A tryptophan sits in a loop of the target, a nucleoside phosphorylase domain-containing protein from Actinomycetes, between an arginine and a proline. With a nearby strand, another loop and a glutamate, it forms the site addressed by a 63-residue minibinder. All structures and binding effects here come from computation, and none is a laboratory finding.

Target sequence: MNHVLVVSATEAEAAGVPAGLPLLICGIGKVPSATALTKTLARWPDPKPPLVVNVGTAGALRPGLSGLWFPSAVVNHEMNVTSIEEMGISLTARYEIPEGDGSVLATGDVFVNDTALRDRLALGAHLVDMEGFALAHVCAEFGATLQIVKHISDEADERATSWPEQVAESAARLGGWLRERFLG

Starting binder sequence: MIGERFDSYEEADRAAEAEHRRMVEAGEVDPDSNAYNFVYPTEDPGVYIYALSPEAAREILAR

A model of the two together, with the target as the first chain:
């Protein structure tokens, strides 16, 4: 019996997902992706939630990063946690992901294609995306185990807008990993 | 329709939701149950199906 749900923001990123794995295309950004995953997990047919495997592309925040990455933590880089906690309100802006590779994924609703923003985010993270934190939040609410798998598609600078030309290679790499891990 | 192949994720997802509603209205699934159609990719890129379970998906994909 298959207890895995593959989640990706777009069809393009998911193009290599093997036949026989259930797939959710959750949309881009924190609100659409959280909404889609919440609906799916709320209607999951087994009381035990699935292993949620998020596959997609990410921008590299630091030089020399390439290939597949498996974040051990995901952060919401758009939450001003310090200021809000100084007012006495507790927030969650970071989730740990067991069995990751030690990398940190920063999530925000901005497609990072600007070197100044990239370099600021690099102080605390290795990778950037638009869904990972939202998916982690939903998984925590439902008690689902999460694995995040990102393929580096760009360097989060002005050239990131060539993403459509890169995504097919990323999808193939992500699909190959899924096949080996779950169907091998 | 169950067993039908769709040329986009969105078409398969819409059809899965419509089939779920039809099944509830027809009394084939309990509206309080967790029965739900999920989308599965096929061996043909960009072509999808929906099914109530991984077992049902494997059966459709073997055809």
């Amino acid at each position: 019996m298959n207890h895995v749900l593959v989640v990706s923001a777009t069809e393009a990123e998911a193009a290599g997902v093997p036949a026989g794995l259930p797939l959710l295309i959750c949309g881009i950004g924190k609100v659409p992706s959280a909404t889609a995953l919440t609906k799916t997990l709320a209607r999951w047919p087994d009381p035990k939630p699935p292993l949620v495997v998020n596959v997609g592309t990410a921008g590299a925040l630091r030089p020399g990063l390439s290939g597949l990455w498996f974040p051990s933590a995901v952060v919401n880089h758009e939450m001003n946690v310090t200021s809000i906690e100084e007012m006495g309100i507790s927030l969650t802006a970071r989730y740990e992901i067991p069995e990751g590779d030690g990398s940190v994924l920063a999530t925000g609703d901005v497609f990072v294609n600007d070197t100044a923003l990239r370099d600021r985010l690099a102080l605390g993270a290795h990778l950037v995306d638009m869904e990972g934190f939202a998916l982690a939040h939903v998984c925590a609410e439902f008690g689902a185990t999460l694995q995040i798998v990102k393929h580096i598609s760009d360097e989060a600078d002005e050239r990131a807008t060539s993403w459509p030309e890169q995504v097919a290679e990323s999808a193939a790499r992500l699909g190959g990993w899924l096949r080996e891990r779950f169907l091998g | 329709m169950i067993g039908e192949r769709f040329d986009s994720y969105e078409e398969a997802d819409r059809a899965a939701e419509a089939e779920h509603r039809r099944m509830v209205e027809a009394g084939e699934v309990d509206p309080d149950s967790n029965a739900y159609n999920f989308v599965y990719p096929t061996e043909d890129p960009g072509v999808y199906i929906y099914a109530l379970s991984p077992e049902a998906a494997r059966e459709i994909l073997a055809r």

Every substitution is in the binder. Each design is built on and compared with the template, the best design so far.

## Design 1

Binder Tyr9, in the first helix, lies against target Glu11, Leu23, Leu24 and Ile25, hydrogen-bonding to the backbones of Leu23 and Ile25. Binder Tyr48, in the second strand, touches and hydrogen-bonds to target Glu11. What follows from Tyr9Thr with Tyr48Asn?

Prediction: The pair is expected to hurt greatly, and no reliable pose emerges. Small polar side chains probably cannot cover the surface that the rings did.

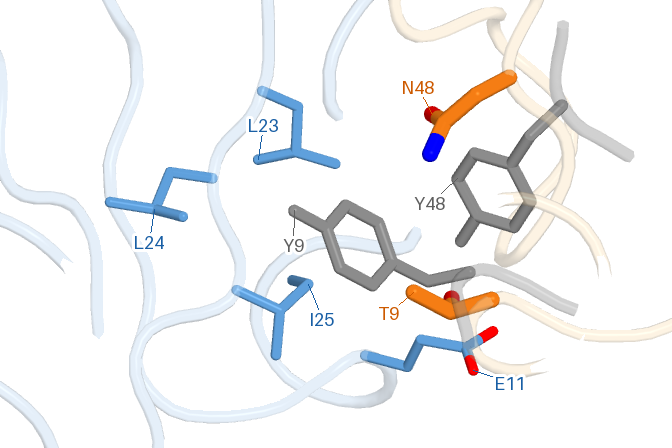
Tyr9Thr and Tyr48Asn are overlaid on the template's pose near target Glu11, Leu23, Leu24 and Ile25, with old side chains gray, new ones orange and target residues blue. These views use one predicted model apiece and draw its polar contacts as dashes; a bond that most other predictions lack is treated as absent in the text.

## Design 2

Binder Phe38, in the first strand, rests on target Thr40, Trp44 and Pro45, while binder loop residue Thr42 grazes target Ala19. How do Phe38Met and Thr42Asp fare?

Prediction: This design outperforms in silico and becomes the template. Met38 keeps target Thr40 and Trp44 and trades Pro45 for Pro22; Asp42 remains peripheral. Binder Pro41 gains target Leu23, and binder Leu61 leaves Ala19. Flexible methionine may fit this largely nonpolar patch better, though neither substitution is tested alone.

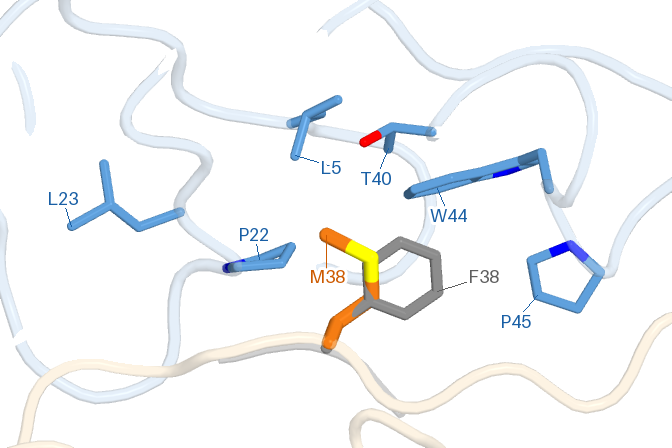
Phe38Met is shown among target Leu5, Pro22, Leu23, Thr40, Trp44 and Pro45.

## Design 3

Binder loop residue Tyr36 touches and hydrogen-bonds to target Arg43, and binder Tyr40, in the first strand, covers target Gly20, Leu21 and Pro22. What do Tyr36Arg and Tyr40Asn do?

Prediction: They are predicted to impair binding severely, leaving the placement uncertain. Arg36 may repel the target's arginine, and asparagine offers the target loop little nonpolar surface.

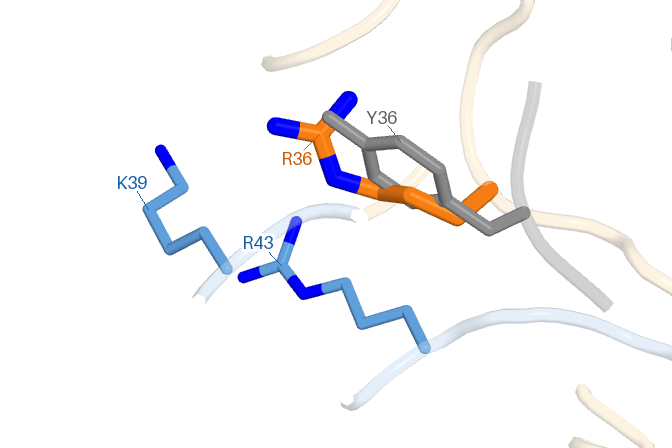
Tyr36Arg is overlaid on the template's pose beside target Lys39 and Arg43.

## Design 4

Binder Val39, in the first strand, forms a backbone hydrogen bond with target Leu23, and binder Asp42 skims target Ala19. What comes of Val39Ala and Asp42Leu?

Prediction: The result is far inferior by the score. The backbone bond survives and Leu42 stays marginal. Binder Leu61 regains target Ala19, but binder Met38 loses Trp44 and binder Tyr48 stops packing against Glu11. Alanine favors strands less than valine, which may loosen the binder's sheet.

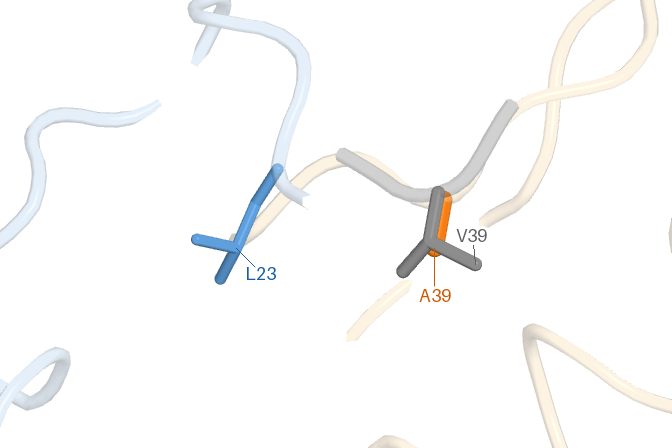
Val39Ala appears next to target Leu23.

## Design 5

Binder Tyr36 hydrogen-bonds to target Arg43, as binder Tyr48 does to target Glu11. What is the effect of Tyr36Asp and Tyr48Lys?

Prediction: The design underperforms badly in silico, with no dependable pose. Each new charge is opposite to its target neighbor's, but that apparently cannot replace the packing of the rings.

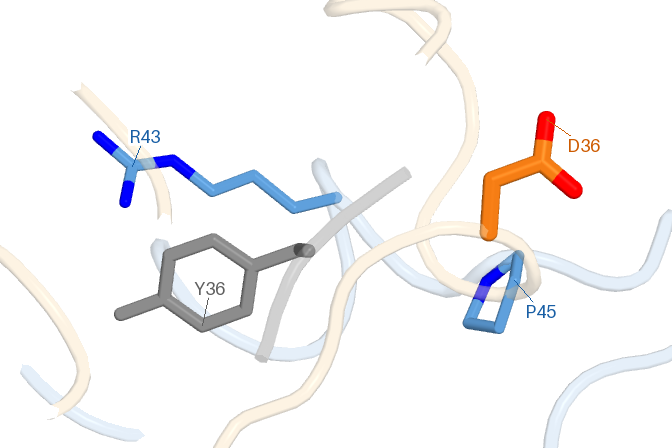
Tyr36Asp is overlaid on the template's pose near target Arg43 and Pro45.

## Design 6

Binder Tyr9 spans target Glu11 and the strand from Leu23 to Ile25, while binder loop residue Glu43 leans on target Ala19. How does the design respond to Tyr9Val and Glu43Asp?

Prediction: A large loss is expected, and the binder finds no convincing placement. Valine is hydrophobic but probably too short to span the patch; the shorter acid may also contribute.

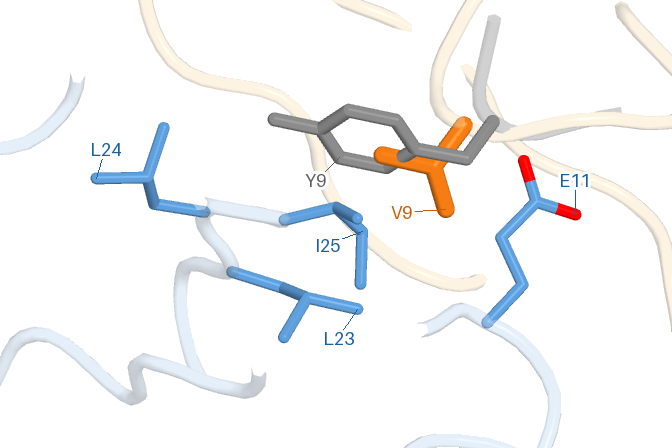
Tyr9Val is drawn with target Glu11, Leu23, Leu24 and Ile25.

## Design 7

Binder loop residue Ser8 brushes target Glu11, and binder Glu17, in the first helix, forms a salt bridge with target Arg43. What about Ser8Tyr and Glu17Gln?

Prediction: Together they are expected to hurt. Tyr8 remains at the fringe and Gln17 holds no lasting contact, although binder Leu61 returns to target Ala19. Glutamine keeps glutamate's size without its charge, so the missing salt bridge is the likely cost.

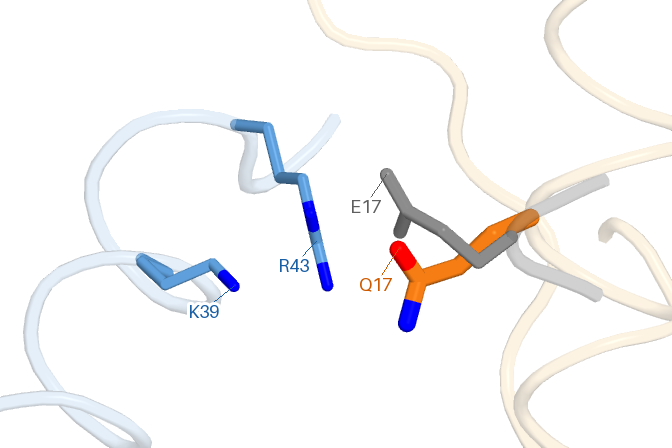
Glu17Gln is shown near target Lys39 and Arg43.

## Design 8

Binder Tyr36 lies on target Arg43 and hydrogen-bonds to it, while binder Pro54, in the second helix, touches target Asn2. Where do Tyr36Leu and Pro54Arg lead?

Prediction: The design is about level by the score, so the template stays. Leu36 gives up the hydrogen bond but contacts target Arg43, Trp44 and Pro45. Arg54 and the backbone of binder Pro41 both bond to the backbone of target Gly20, and binder His20 meets Arg43. These gains may offset what is lost.

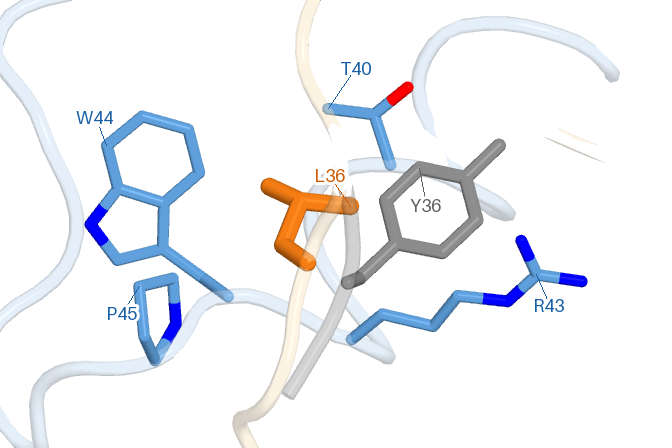
Tyr36Leu appears with target Thr40, Arg43, Trp44 and Pro45.

## Design 9

Binder Tyr9 sits between target Glu11 and the Leu23 strand, and binder Pro54 rests on target Asn2. How do Tyr9Asp and Pro54Lys compare?

Prediction: Modelled binding is greatly impaired, and no trustworthy pose is found. Aspartate would put a negative charge beside the target's glutamate and leucines, a plausible cause.

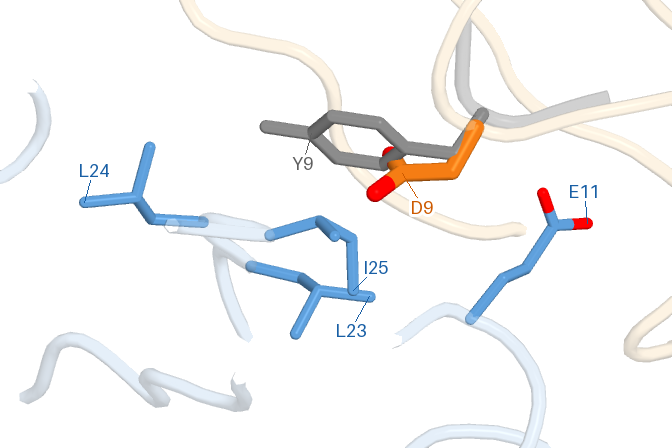
Tyr9Asp is overlaid on the template's pose by target Glu11, Leu23, Leu24 and Ile25.

## Design 10

Binder loop residue Asn34 nestles against target Arg43, Trp44 and Pro45 and hydrogen-bonds to the Trp44 backbone. Binder Pro54 touches target Asn2. What happens with Asn34Glu and Pro54Asn?

Prediction: This pair is much inferior by the score. Glu34 only grazes target Arg43, and binder Met38 loses Thr40. Asn54 bonds to target Asn2 and touches Pro45, and binder Leu61 reaches Gly20. Those additions seemingly cannot make up for asparagine's hold on the loop.

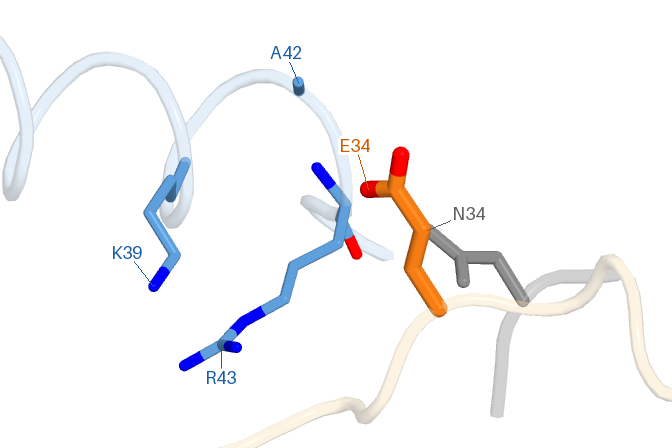
Asn34Glu is shown near target Lys39, Ala42 and Arg43, with the old binder laid onto the new pose.

## Design 11

Binder Glu17 pairs with target Arg43, and binder Asn34 bonds to the backbone of target Trp44. What do Glu17Leu and Asn34Val bring?

Prediction: They are expected to hurt considerably. Leu17 has no stable partner, Val34 touches only target Pro45, and binder Pro41 loses Leu23. Nonpolar side chains can form neither the salt bridge nor the hydrogen bond, which probably explains the drop.

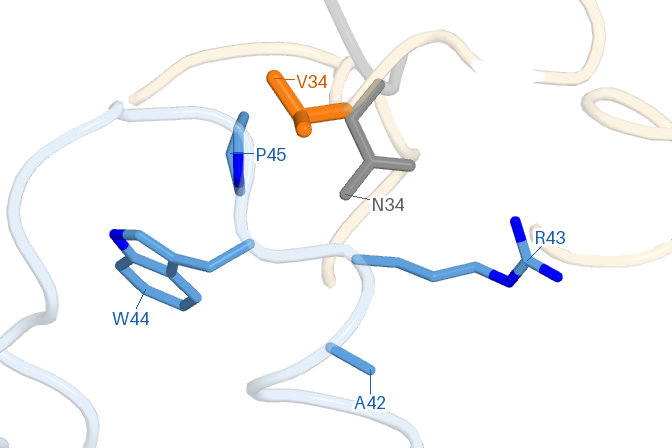
Asn34Val is drawn beside target Ala42, Arg43, Trp44 and Pro45.

## Design 12

Binder Tyr9 covers target Glu11 and Leu23 through Ile25, and binder Tyr48 touches and hydrogen-bonds to Glu11. What follows from Tyr9Trp with Tyr48Phe?

Prediction: The pair is predicted to improve binding and is carried forward as the template. Trp9 retains the packing, its backbone bond to target Glu11 and the bond to Leu23's backbone, losing the one to Ile25. Phe48 still lies on Glu11, without a hydrogen bond. Aromatic surface seems to matter more than the hydroxyls, though the credit cannot be divided.

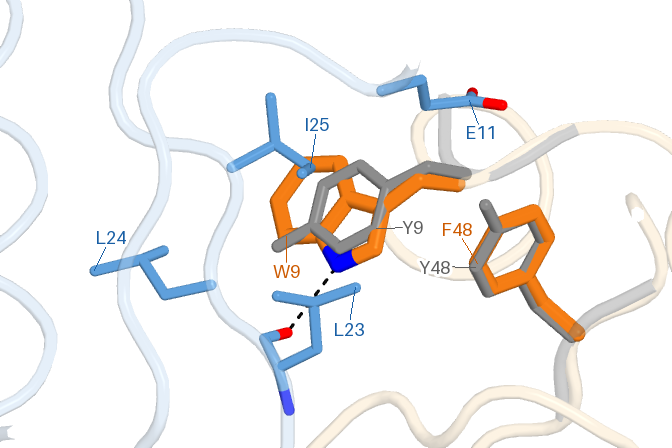
Tyr9Trp and Tyr48Phe are shown with target Glu11, Leu23, Leu24 and Ile25.

## Design 13

Binder loop residue Ala35 shares a backbone hydrogen bond with target Arg43, and binder Tyr40 lies across target Gly20, Leu21 and Pro22. How do Ala35Pro and Tyr40Arg fare?

Prediction: The design underperforms heavily in silico, and its pose is unresolved. Proline lacks a backbone NH and may distort the binder's loop, while charged arginine may be a poor substitute for the ring.

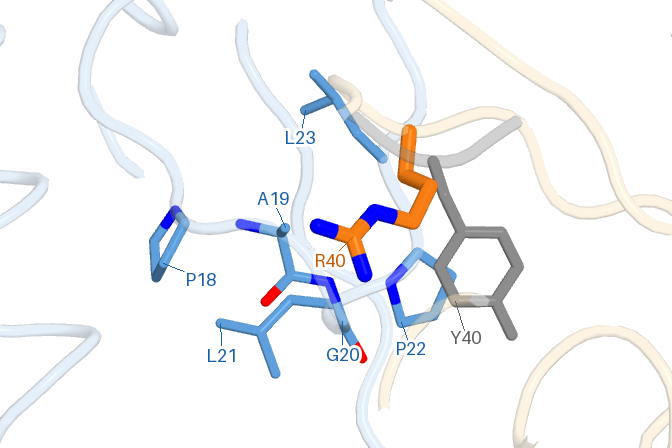
Tyr40Arg is overlaid on the template's pose along target Pro18 through Leu23.

## Design 14

Binder Ala35 bonds through its backbone to target Arg43, while binder Glu43 contacts target Ala19. What comes of Ala35Glu and Glu43Ile?

Prediction: Binding is predicted to be much impaired. Glu35 makes no persistent contact, and Ile43 hardly reaches target Ala19, which binder Leu61 now touches. Binder Asn34 leaves target Arg43, while binder Tyr36 moves onto it from Trp44 and Pro45. The loop appears to shift, sacrificing its backbone bond.

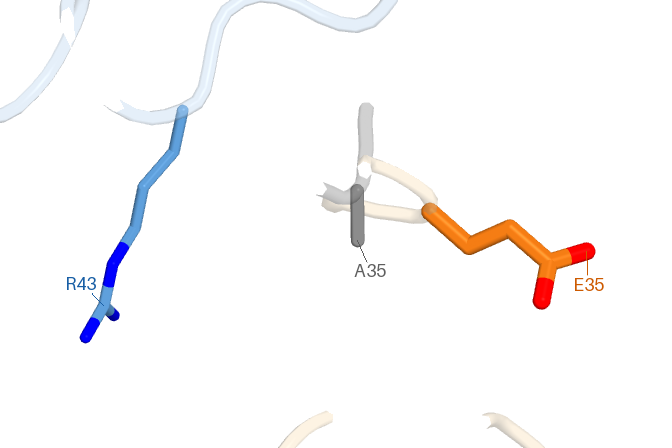
Ala35Glu appears near target Arg43.

## Design 15

Binder Glu10, in the first helix, skims target Glu11, against which binder Phe48 packs. What is the effect of Glu10His and Phe48Asn?

Prediction: The result is markedly inferior by the score, with no credible pose. Since position 10 is peripheral, removing the ring at 48 is the likelier cause.

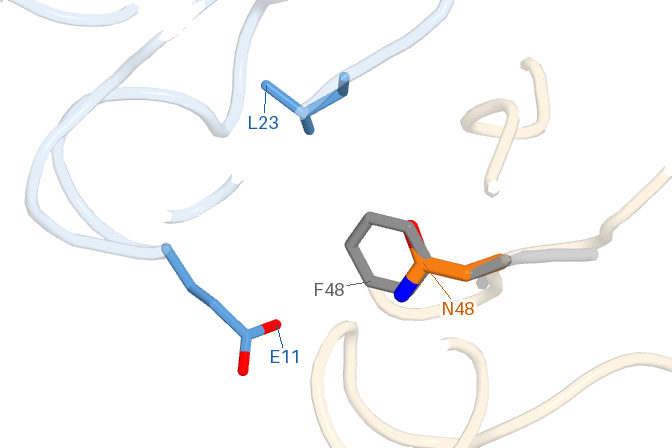
Phe48Asn is drawn with target Glu11 and Leu23.

## Design 16

Binder Glu17 forms the salt bridge to target Arg43, and binder Asn34 fits against target Arg43, Trp44 and Pro45. Where do Glu17Pro and Asn34Arg lead?

Prediction: They underperform in silico. Pro17 has no steady contact and may strain its helix. Arg34 bonds to the backbones of target Trp44 and Pro45, but binder Ala35 loses its bond to Arg43. Binder Tyr36 slides from target Trp44 and Pro45 to Arg43, and binder Leu61 meets Ala19. The new bonds probably cannot repay the lost ones.

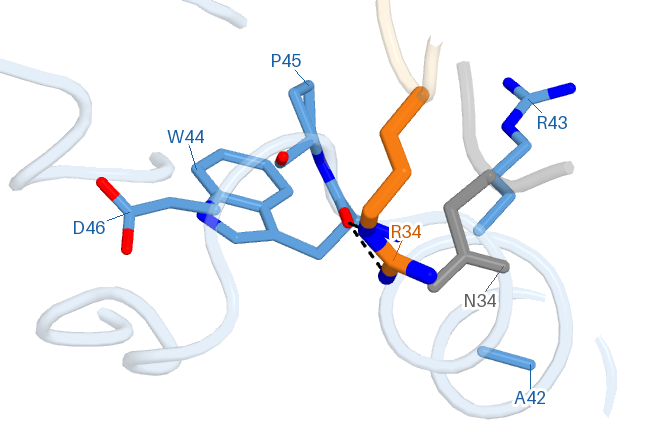
Asn34Arg is shown beside target Ala42 through Asp46.

## Design 17

Binder Trp9 covers target Glu11 and Leu23 through Ile25, and binder Val39 pairs its backbone with Leu23. What do Trp9Leu and Val39Thr do?

Prediction: They are expected to hurt severely, and the placement becomes unreliable. Leucine lacks the ring's breadth and hydrogen-bond donor, which is a plausible cause, though threonine may share the blame.

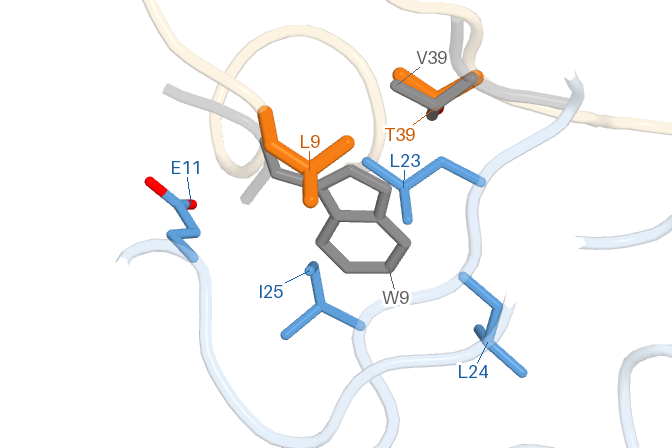
Trp9Leu and Val39Thr appear with target Glu11, Leu23, Leu24 and Ile25.

## The resulting binder

Design 12 is the best overall, carrying Tyr9Trp, Phe38Met, Thr42Asp and Tyr48Phe. It is far superior to the start by the score, and its interface is modelled with confidence.

Final binder sequence: MIGERFDSWEEADRAAEAEHRRMVEAGEVDPDSNAYNMVYPDEDPGVFIYALSPEAAREILAR

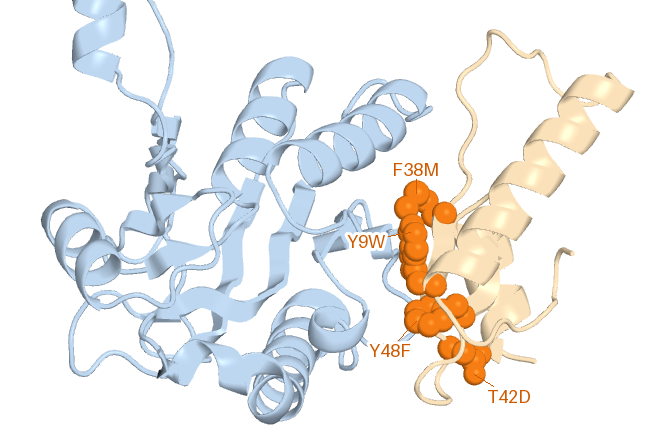
The final complex shows the target in pale blue and the binder in pale orange, with side chains that differ from the start as orange spheres.

## What this target wants

The predictions favor aromatic rings at binder position 9, over target Glu11 and the Leu23 strand; at 48, against Glu11; and at 40, over Gly20 to Pro22. The best design has tryptophan, phenylalanine and tyrosine there, respectively. Methionine suits binder position 38, among target Leu5, Pro22, Thr40 and Trp44, and valine suits 39, where the backbones pair.

Around target Arg43 and Trp44, the predictions favor binder Glu17 for its salt bridge, Asn34 and Ala35 for their bonds to the target backbone, and tyrosine or perhaps leucine at 36. They disfavor nonaromatic residues at binder positions 9, 40 and 48, charges at 36, and losing the acid at 17. Because substitutions always come in pairs, each preference remains an inference.